The starting design is a 123-residue nanobody modelled against a C-type lysozyme inhibitor domain-containing protein from Pseudomonadota, which it meets mainly through CDR2 and CDR3. Every verdict on binding here, like every structure, comes from calculation rather than measurement.

Target sequence: MNRITWIAAAGLLCAASAANAASADENRLIGAWQEGKTGAMMVYKADHRFELHPPCGPKQDDLRRVGLPFVPGTWELSDAGELIVTISAKKRSFVTEGKLQWTGGQMNWIGKDGRMLQRAGKYKGPLPPAC

Starting nanobody: QVQLVESGGGLVQAGGSLRLSCTASGRTSSLFEVAWFRQAPGKERDRVSAIDLIFERLWYHDSVKGRFTISRDNAKNTVYLQMNSLKPEDTAVYYCAAVDVIFFATGGVYEYWGQGTQVTVSS

The two are predicted to dock like this:
Amino acid sequence: MNRITWIAAAGLLCAASAANAASADENRLIGAWQEGKTGAMMVYKADHRFELHPPCGPKQDDLRRVGLPFVPGTWELSDAGELIVTISAKKRSFVTEGKLQWTGGQMNWIGKDGRMLQRAGKYKGPLPPAC
Amino acid sequence: QVQLVESGGGLVQAGGSLRLSCTASGRTSSLFEVAWFRQAPGKERDRVSAIDLIFERLWYHDSVKGRFTISRDNAKNTVYLQMNSLKPEDTAVYYCAAVDVIFFATGGVYEYWGQGTQVTVSS
């Protein structure tokens, strides 16, 4: 009776496929987002790398002085919609977490205390934009 | 939530010194910059000094350069402002403020503020 072997193999293939596929929310998040109030850019890469790009001005000058094109980090998104961004600089890590909420084409990132961490729209132009 | 508490203010004669402390408590792991502000009666609130915890950079307003020193003690979650050669013009309420690392790019919008400590410099 080889039917049990087929069921187990199909189950493993389905699990492997699910483990390798990004969620619908992850696929929607992947890309570049521009904070509407400030023009800051957040980039979520498919390999879970994160980039924080300040708008042109003093904070961008600070990055240039230390030889960074942007502030690098990583991101994780749970099935429950918890977005966690980790920024590492020198010997420290800075962890920010909150609930991801979609409003039309807008991404809202809301902290555990209800504070709006970011409010951003999808950016579809060239990356990074020139100053 | 992050809470900031200032201490070390008081009355001092011109030429004297004070050290202000700003102690952070709560979810401090996301903080990247702490700044000191001051507000004199009838004036706007001004940024006096700042320390960047990501790049370990210090900033001073021109009016306090050479007289004020900002420093930190990470083990105590405390930022200090050493104020030397004080002048009557330094009289103000001094506030500490902090910003989360994710708001680094927003141009300095500070989300957390202490209640302030009075510094009075007499002639």

Numbering runs sequentially along each chain, with no antibody scheme, and residues belong to the binder unless marked as the target's. In CDR3, V101, I102, F103 and F104 cover a hydrophobic surface that includes target F50, L63, V71, I87, W109 and L117. In CDR2, L53 and I54 rest on target F94, while F55 lies against target L63, V66 and L68. Salt bridges join E33 to target K59, R57 to target D62, and both D100 and E111 to target R115. Each round is compared with the parent sequence, the best design up to that point.

In round 1, E111Q is predicted to be tolerated, and the parent sequence is unchanged. Glutamine keeps the size of this CDR3 glutamate but lacks the charge that pairs with target R115. The salt bridge may therefore be dispensable, although the mutant cannot be placed reliably enough to read its contacts.

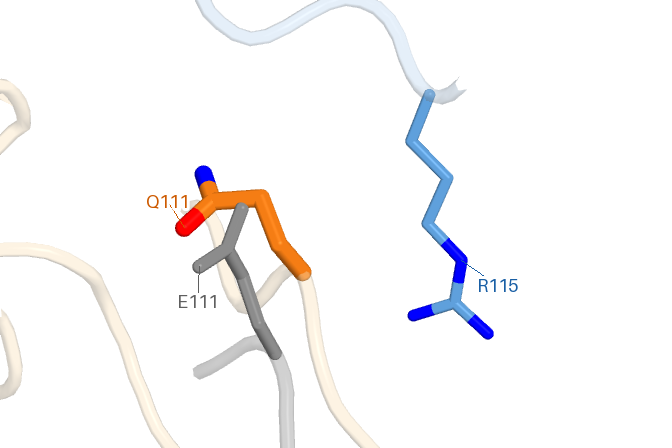
E111Q beside target R115, with the old side chain in gray, the new one in orange and the target residue in blue. The close-ups each come from a single predicted structure, whose polar contacts are dashed; only those that persist from model to model count as bonds in the text.

Round 2 tests L53F in CDR2, which the calculation treats as neutral, so it is not kept. The leucine leans on target F94. A phenyl ring could in principle do the same, but the mutant's placement is too uncertain to tell.

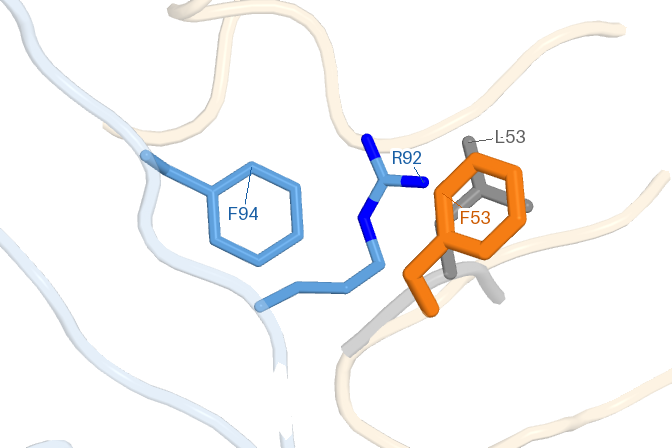
L53F with target R92 and F94.

E111D, in round 3, is also predicted to be tolerated and is not adopted. The shorter aspartate still touches target R115, but neither it nor D100 now forms a salt bridge there, while S29 gains a backbone hydrogen bond to target V95. Either those ion pairs contribute little or the new bond offsets their loss.

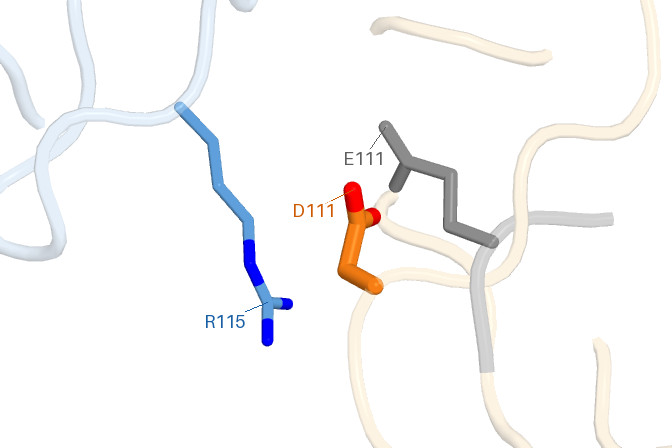
E111D next to target R115.

Round 4 introduces F55L, which is favored by the calculation and enters the parent sequence. This CDR2 position trades the ring's contacts with target L63, V66 and L68 for leucine packing on the helical target residue D62. CDR1 also engages: R27 meets target K112, S30 meets target T96, and the S29 backbone pairs with that of target V95. A few contacts disappear, including the bridge from D100 to target R115. A smaller side chain at the helix plausibly lets the nanobody settle more fully against the target's strand.

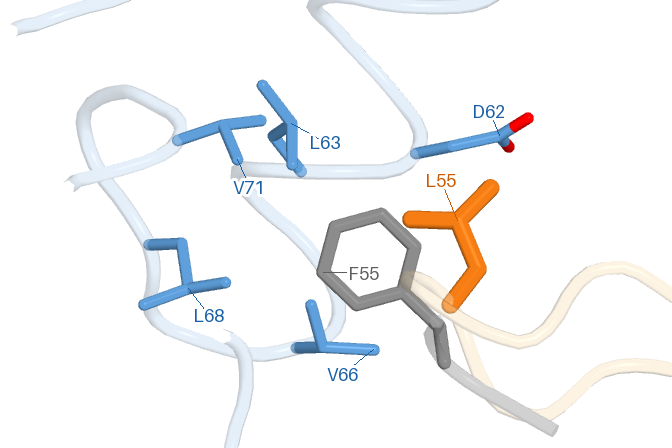
F55L among target D62, L63, V66, L68 and V71.

In round 5, F104L is predicted to be damaging and is rejected. The CDR3 phenylalanine lies against target K59, L63 and V71, spanning helix and strand. Leucine probably fills this space less well, though the mutant yields no dependable arrangement to confirm it.

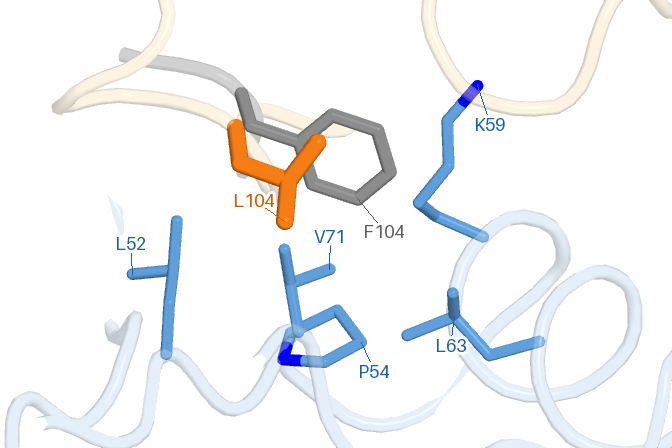
F104L with target L52, P54, K59, L63 and V71.

The calculation disfavors F32Y+D52Y+L53N in round 6, and the parent sequence stands. In the parent, F32 of CDR1 touches target F94, D52 of CDR2 pairs with target K59, and L53 rests on target R92 and F94. Removing a complementary charge and making a hydrophobic contact polar could both be costly. The mutant's position is uncertain, however, and no single mutation can be blamed.

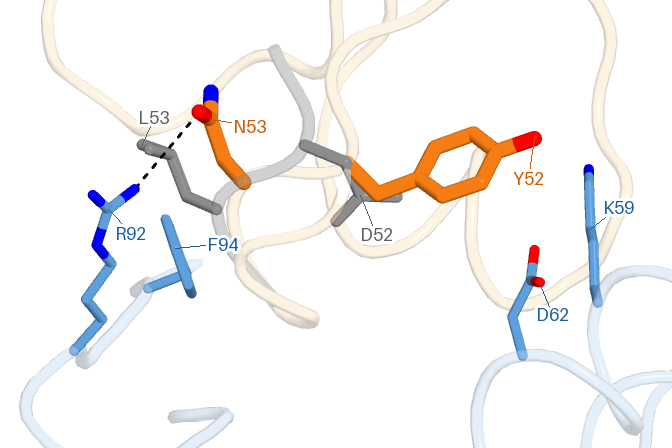
L53N and D52Y near target K59, D62, R92 and F94.

Round 7 applies E111Q to the parent carrying F55L, and here it is predicted to be advantageous and is kept. Glutamate and glutamine both lie against target R115 and make a backbone hydrogen bond to it, so the contacts do not explain the gain. The glutamate has no salt bridge in this parent, which may leave its charge with little use. The contrast with round 1 suggests that a mutation's value depends on its background.

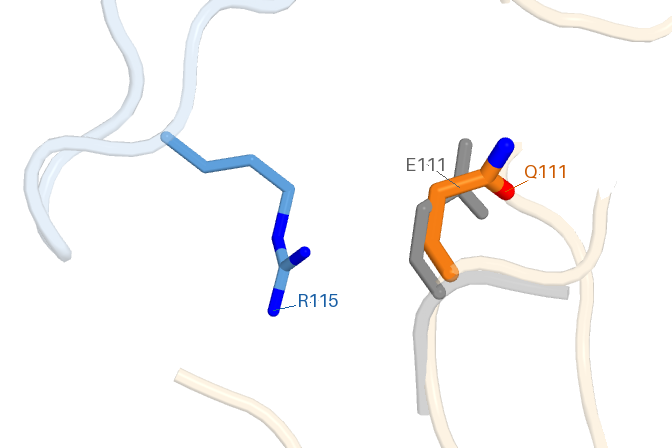
E111Q alongside target R115.

R27D, in round 8, is strongly disfavored and is discarded. The CDR1 arginine forms a salt bridge with target E97 and also lies against target K112, whereas aspartate holds no lasting contact. At target R115, a hydrogen bond from Y112 replaces the one from Q111. The likely cost is that a short, negative side chain loses the arginine's reach and faces an acidic partner.

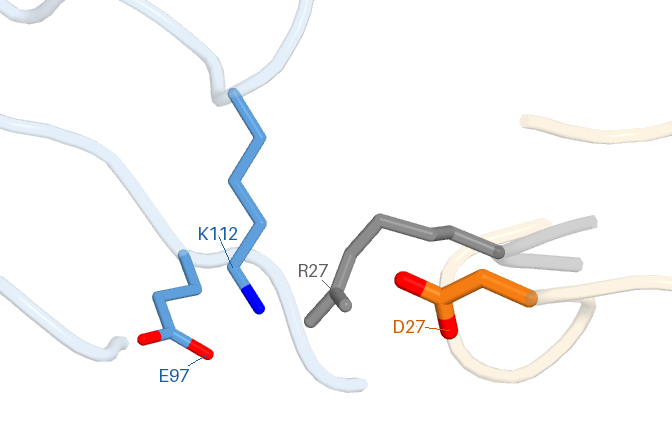
R27D with target E97 and K112.

Round 9 makes T106S in CDR3, a mutation predicted to be tolerated but not carried forward. Without threonine's methyl group, the residue only grazes target T38. Packing of R27 on target E97 and of I102 on target F50 also lapses. The methyl contact appears to matter little.

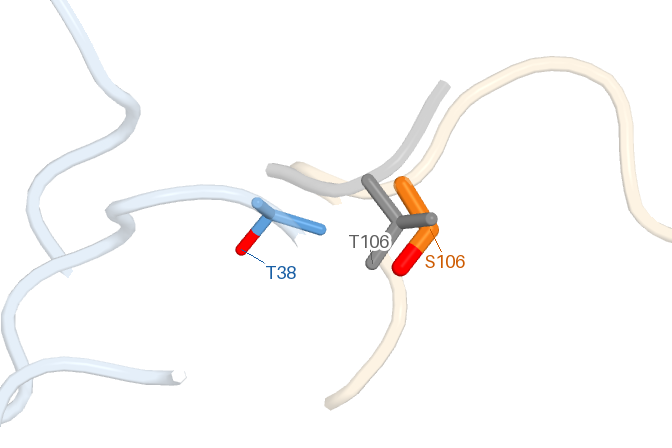
T106S beside target T38.

In round 10, I54W is predicted to be severely damaging, so isoleucine stays. The original CDR2 residue touches target A89 and F94, and tryptophan extends this to target L63, L68, V71, P72 and I87. Although E33 gains a salt bridge to target K59, CDR1 loses both the R27 bridge to target E97 and the S29 backbone bond to target V95. The bulky indole may win its local packing by levering CDR1 off the strand, so a side chain that touches more need not improve the whole interface.

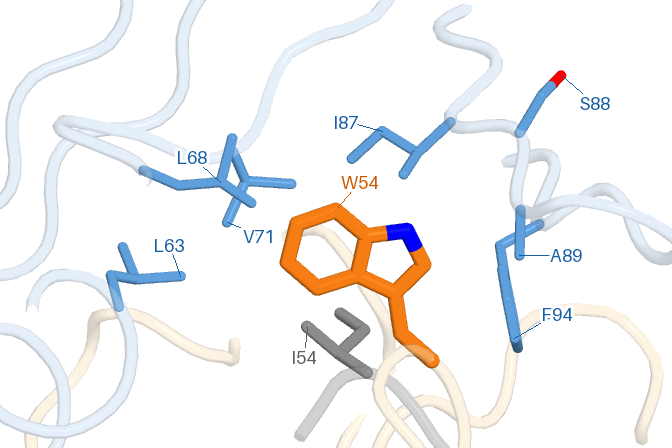
I54W among target L63, L68, V71, I87, A89 and F94.

Round 11 combines S30F+V101K+F104W, which the calculation disfavors, and none is retained. F30 gives up serine's contact with target T96 and only brushes target F94. K101 finds no stable partner where valine lay on target I87 and F94, and W104 keeps target K59 and V71 but exchanges target L63 for L52. The nanobody shifts, again losing the CDR1 links to target V95 and E97. A charge at a hydrophobic site is a reasonable suspect, but the three effects cannot be separated.

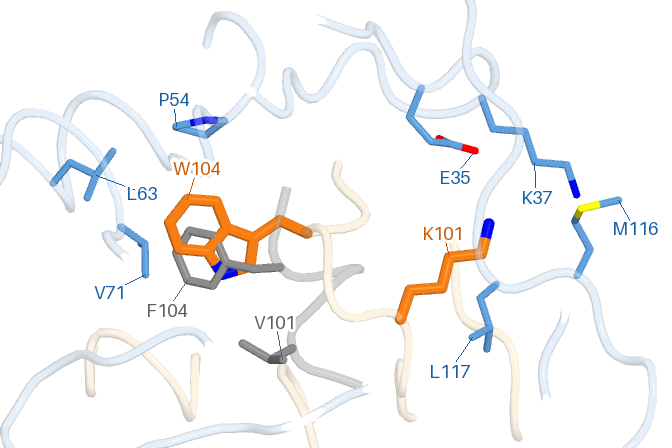
F104W and V101K with target E35, K37, P54, L63, V71, M116 and L117.

F104L returns in round 12, now alongside Q111, and is strongly disfavored, leaving the parent sequence as it is. Leucine touches target L52 and K59 but misses target L63 and V71, which the ring reaches. Q111 also loses its backbone bond to target R115. New polar contacts, from E56 to target K90 and from Y112 to target R115, apparently cannot make up for the missing hydrophobic packing.

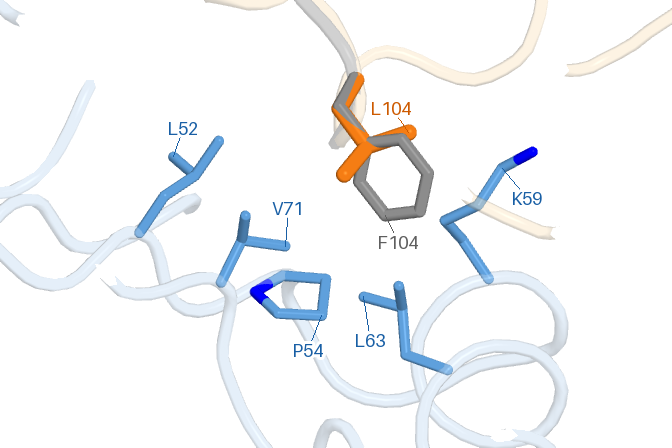
F104L surrounded by target L52, P54, K59, L63 and V71.

In round 13, I54L is predicted to be advantageous and joins the parent sequence. Leucine keeps the contact with target F94 and reaches target V71 in place of A89, while L55 comes off target L63 and E56 off target K90. The two isomers have essentially the same volume, so the gain probably reflects shape. Moving the branch one carbon from the backbone may fit this hydrophobic site without the crowding suspected for tryptophan.

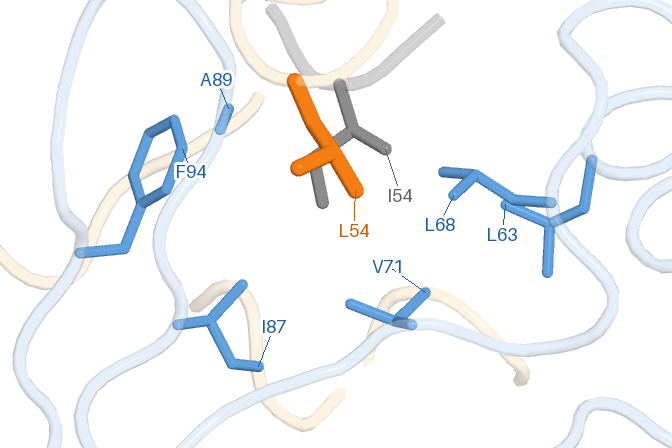
I54L with target L63, L68, V71, I87, A89 and F94.

The calculation favors F104Y+A105G+T106S in round 14, and all three CDR3 mutations are carried forward. Tyrosine preserves the ring contacts with target K59, L63 and V71, adds target P54, and hydrogen-bonds to the backbone of target K59. G105 only skims target P54, where alanine was in firm contact, and S106 stays against target T38. The binder also closes around target K59, with packing from F32 and salt bridges from E33 and D52. The new hydroxyl and glycine's flexibility may both help, but neither is tested separately, and T106S alone was neutral in an earlier parent.

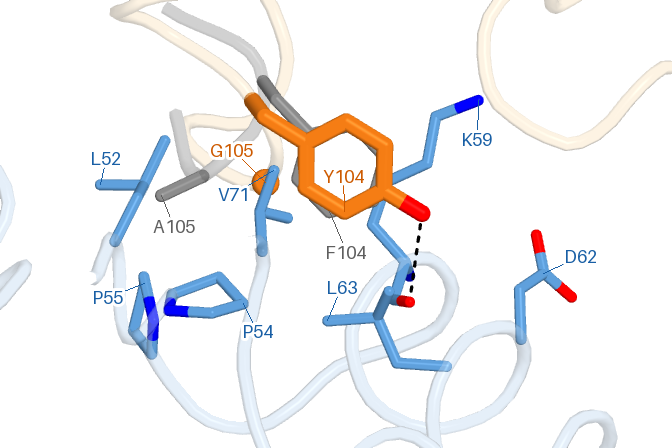
F104Y and A105G near target L52, P54, P55, K59, D62, L63 and V71.

Y104L, in round 15, is predicted to be highly damaging and is dropped. Leucine contacts target L52, P54 and K59 but loses the hydrogen bond and, as in round 12, falls short of target L63 and V71. Packing of R57 on target D62 and of I102 on target L117 is lost too. Because leucine fares poorly against both phenylalanine and tyrosine, the ring's reach seems important in its own right.

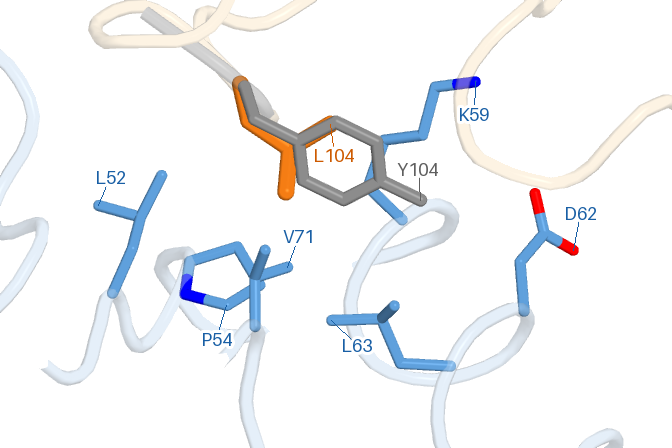
Y104L with target L52, P54, K59, D62, L63 and V71.

Round 16 tests R27H, which is predicted to be tolerated, and arginine remains. The salt bridge to target E97 and the contact with target K112 give way to histidine packing on target E97 and a hydrogen bond to the backbone of target V95. Q1 also picks up target D113. Taken with round 8, this suggests that the position can do without a salt bridge if it stays engaged with the strand.

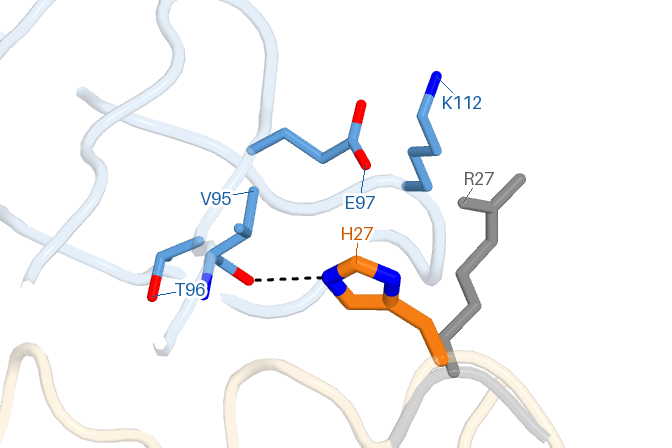
R27H beside target V95, T96, E97 and K112.

In round 17, L55S is disfavored by the calculation and is not kept. Leucine in this parent lies along target D62, L63 and V66, while serine makes only glancing contact with that helix. Neighboring CDR2 residues gain contacts with target A89, K90 and R92, but Y104 loses its hydrogen bond to target K59. Together with round 4, the result points to a preference for a medium-sized hydrophobic side chain.

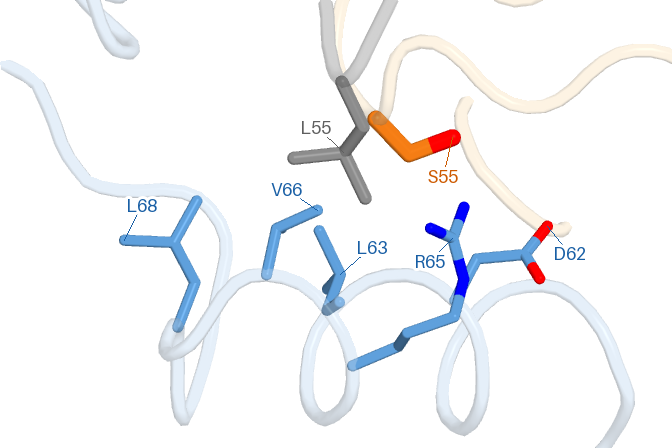
L55S with target D62, L63, R65, V66 and L68.

The best design overall comes from round 14 and carries F55L+E111Q+I54L+F104Y+A105G+T106S. The calculation favors it strongly over the starting nanobody and models its interface with confidence.

Final sequence: QVQLVESGGGLVQAGGSLRLSCTASGRTSSLFEVAWFRQAPGKERDRVSAIDLLLERLWYHDSVKGRFTISRDNAKNTVYLQMNSLKPEDTAVYYCAAVDVIFYGSGGVYQYWGQGTQVTVSS

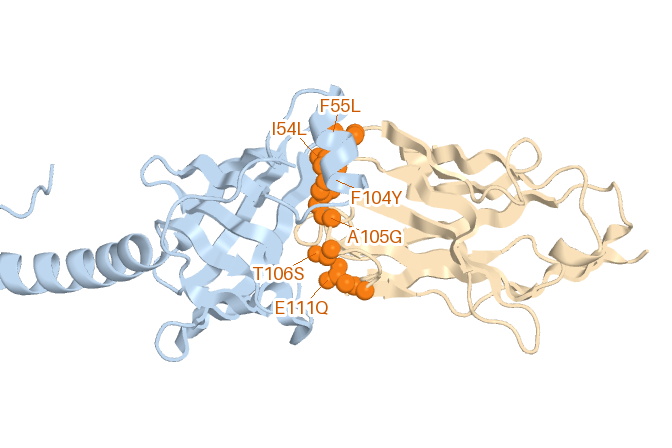
The whole final complex, with the target in pale blue, the binder in pale orange and the side chains that differ from the start as orange spheres.

Against this target, the predictions favor a closely fitted hydrophobic center built from CDR3 and CDR2. Position 104 does best with phenylalanine or tyrosine reaching target L63 and V71, and tyrosine can also bond to the backbone of target K59. Leucine is the preferred residue of those tried at position 54, against target V71 and F94, and at position 55, along the target's helix. V101, I102 and F103 cover the neighboring hydrophobic strands, although their individual contributions are untested.

Around that center, the favored models keep CDR1 on the target strand from V95 to E97, through the S29 backbone and an arginine or histidine at position 27. They also place E33 and D52 beside target K59. Neutral glutamine suits position 111 once L55 is present, and position 106 accepts threonine or serine. The predictions argue against aspartate at 27, tryptophan at 54, serine or a return to phenylalanine at 55, and leucine at 104. With less certainty, since the evidence comes from combined mutations, they also caution against polar or charged replacements for L53 and V101.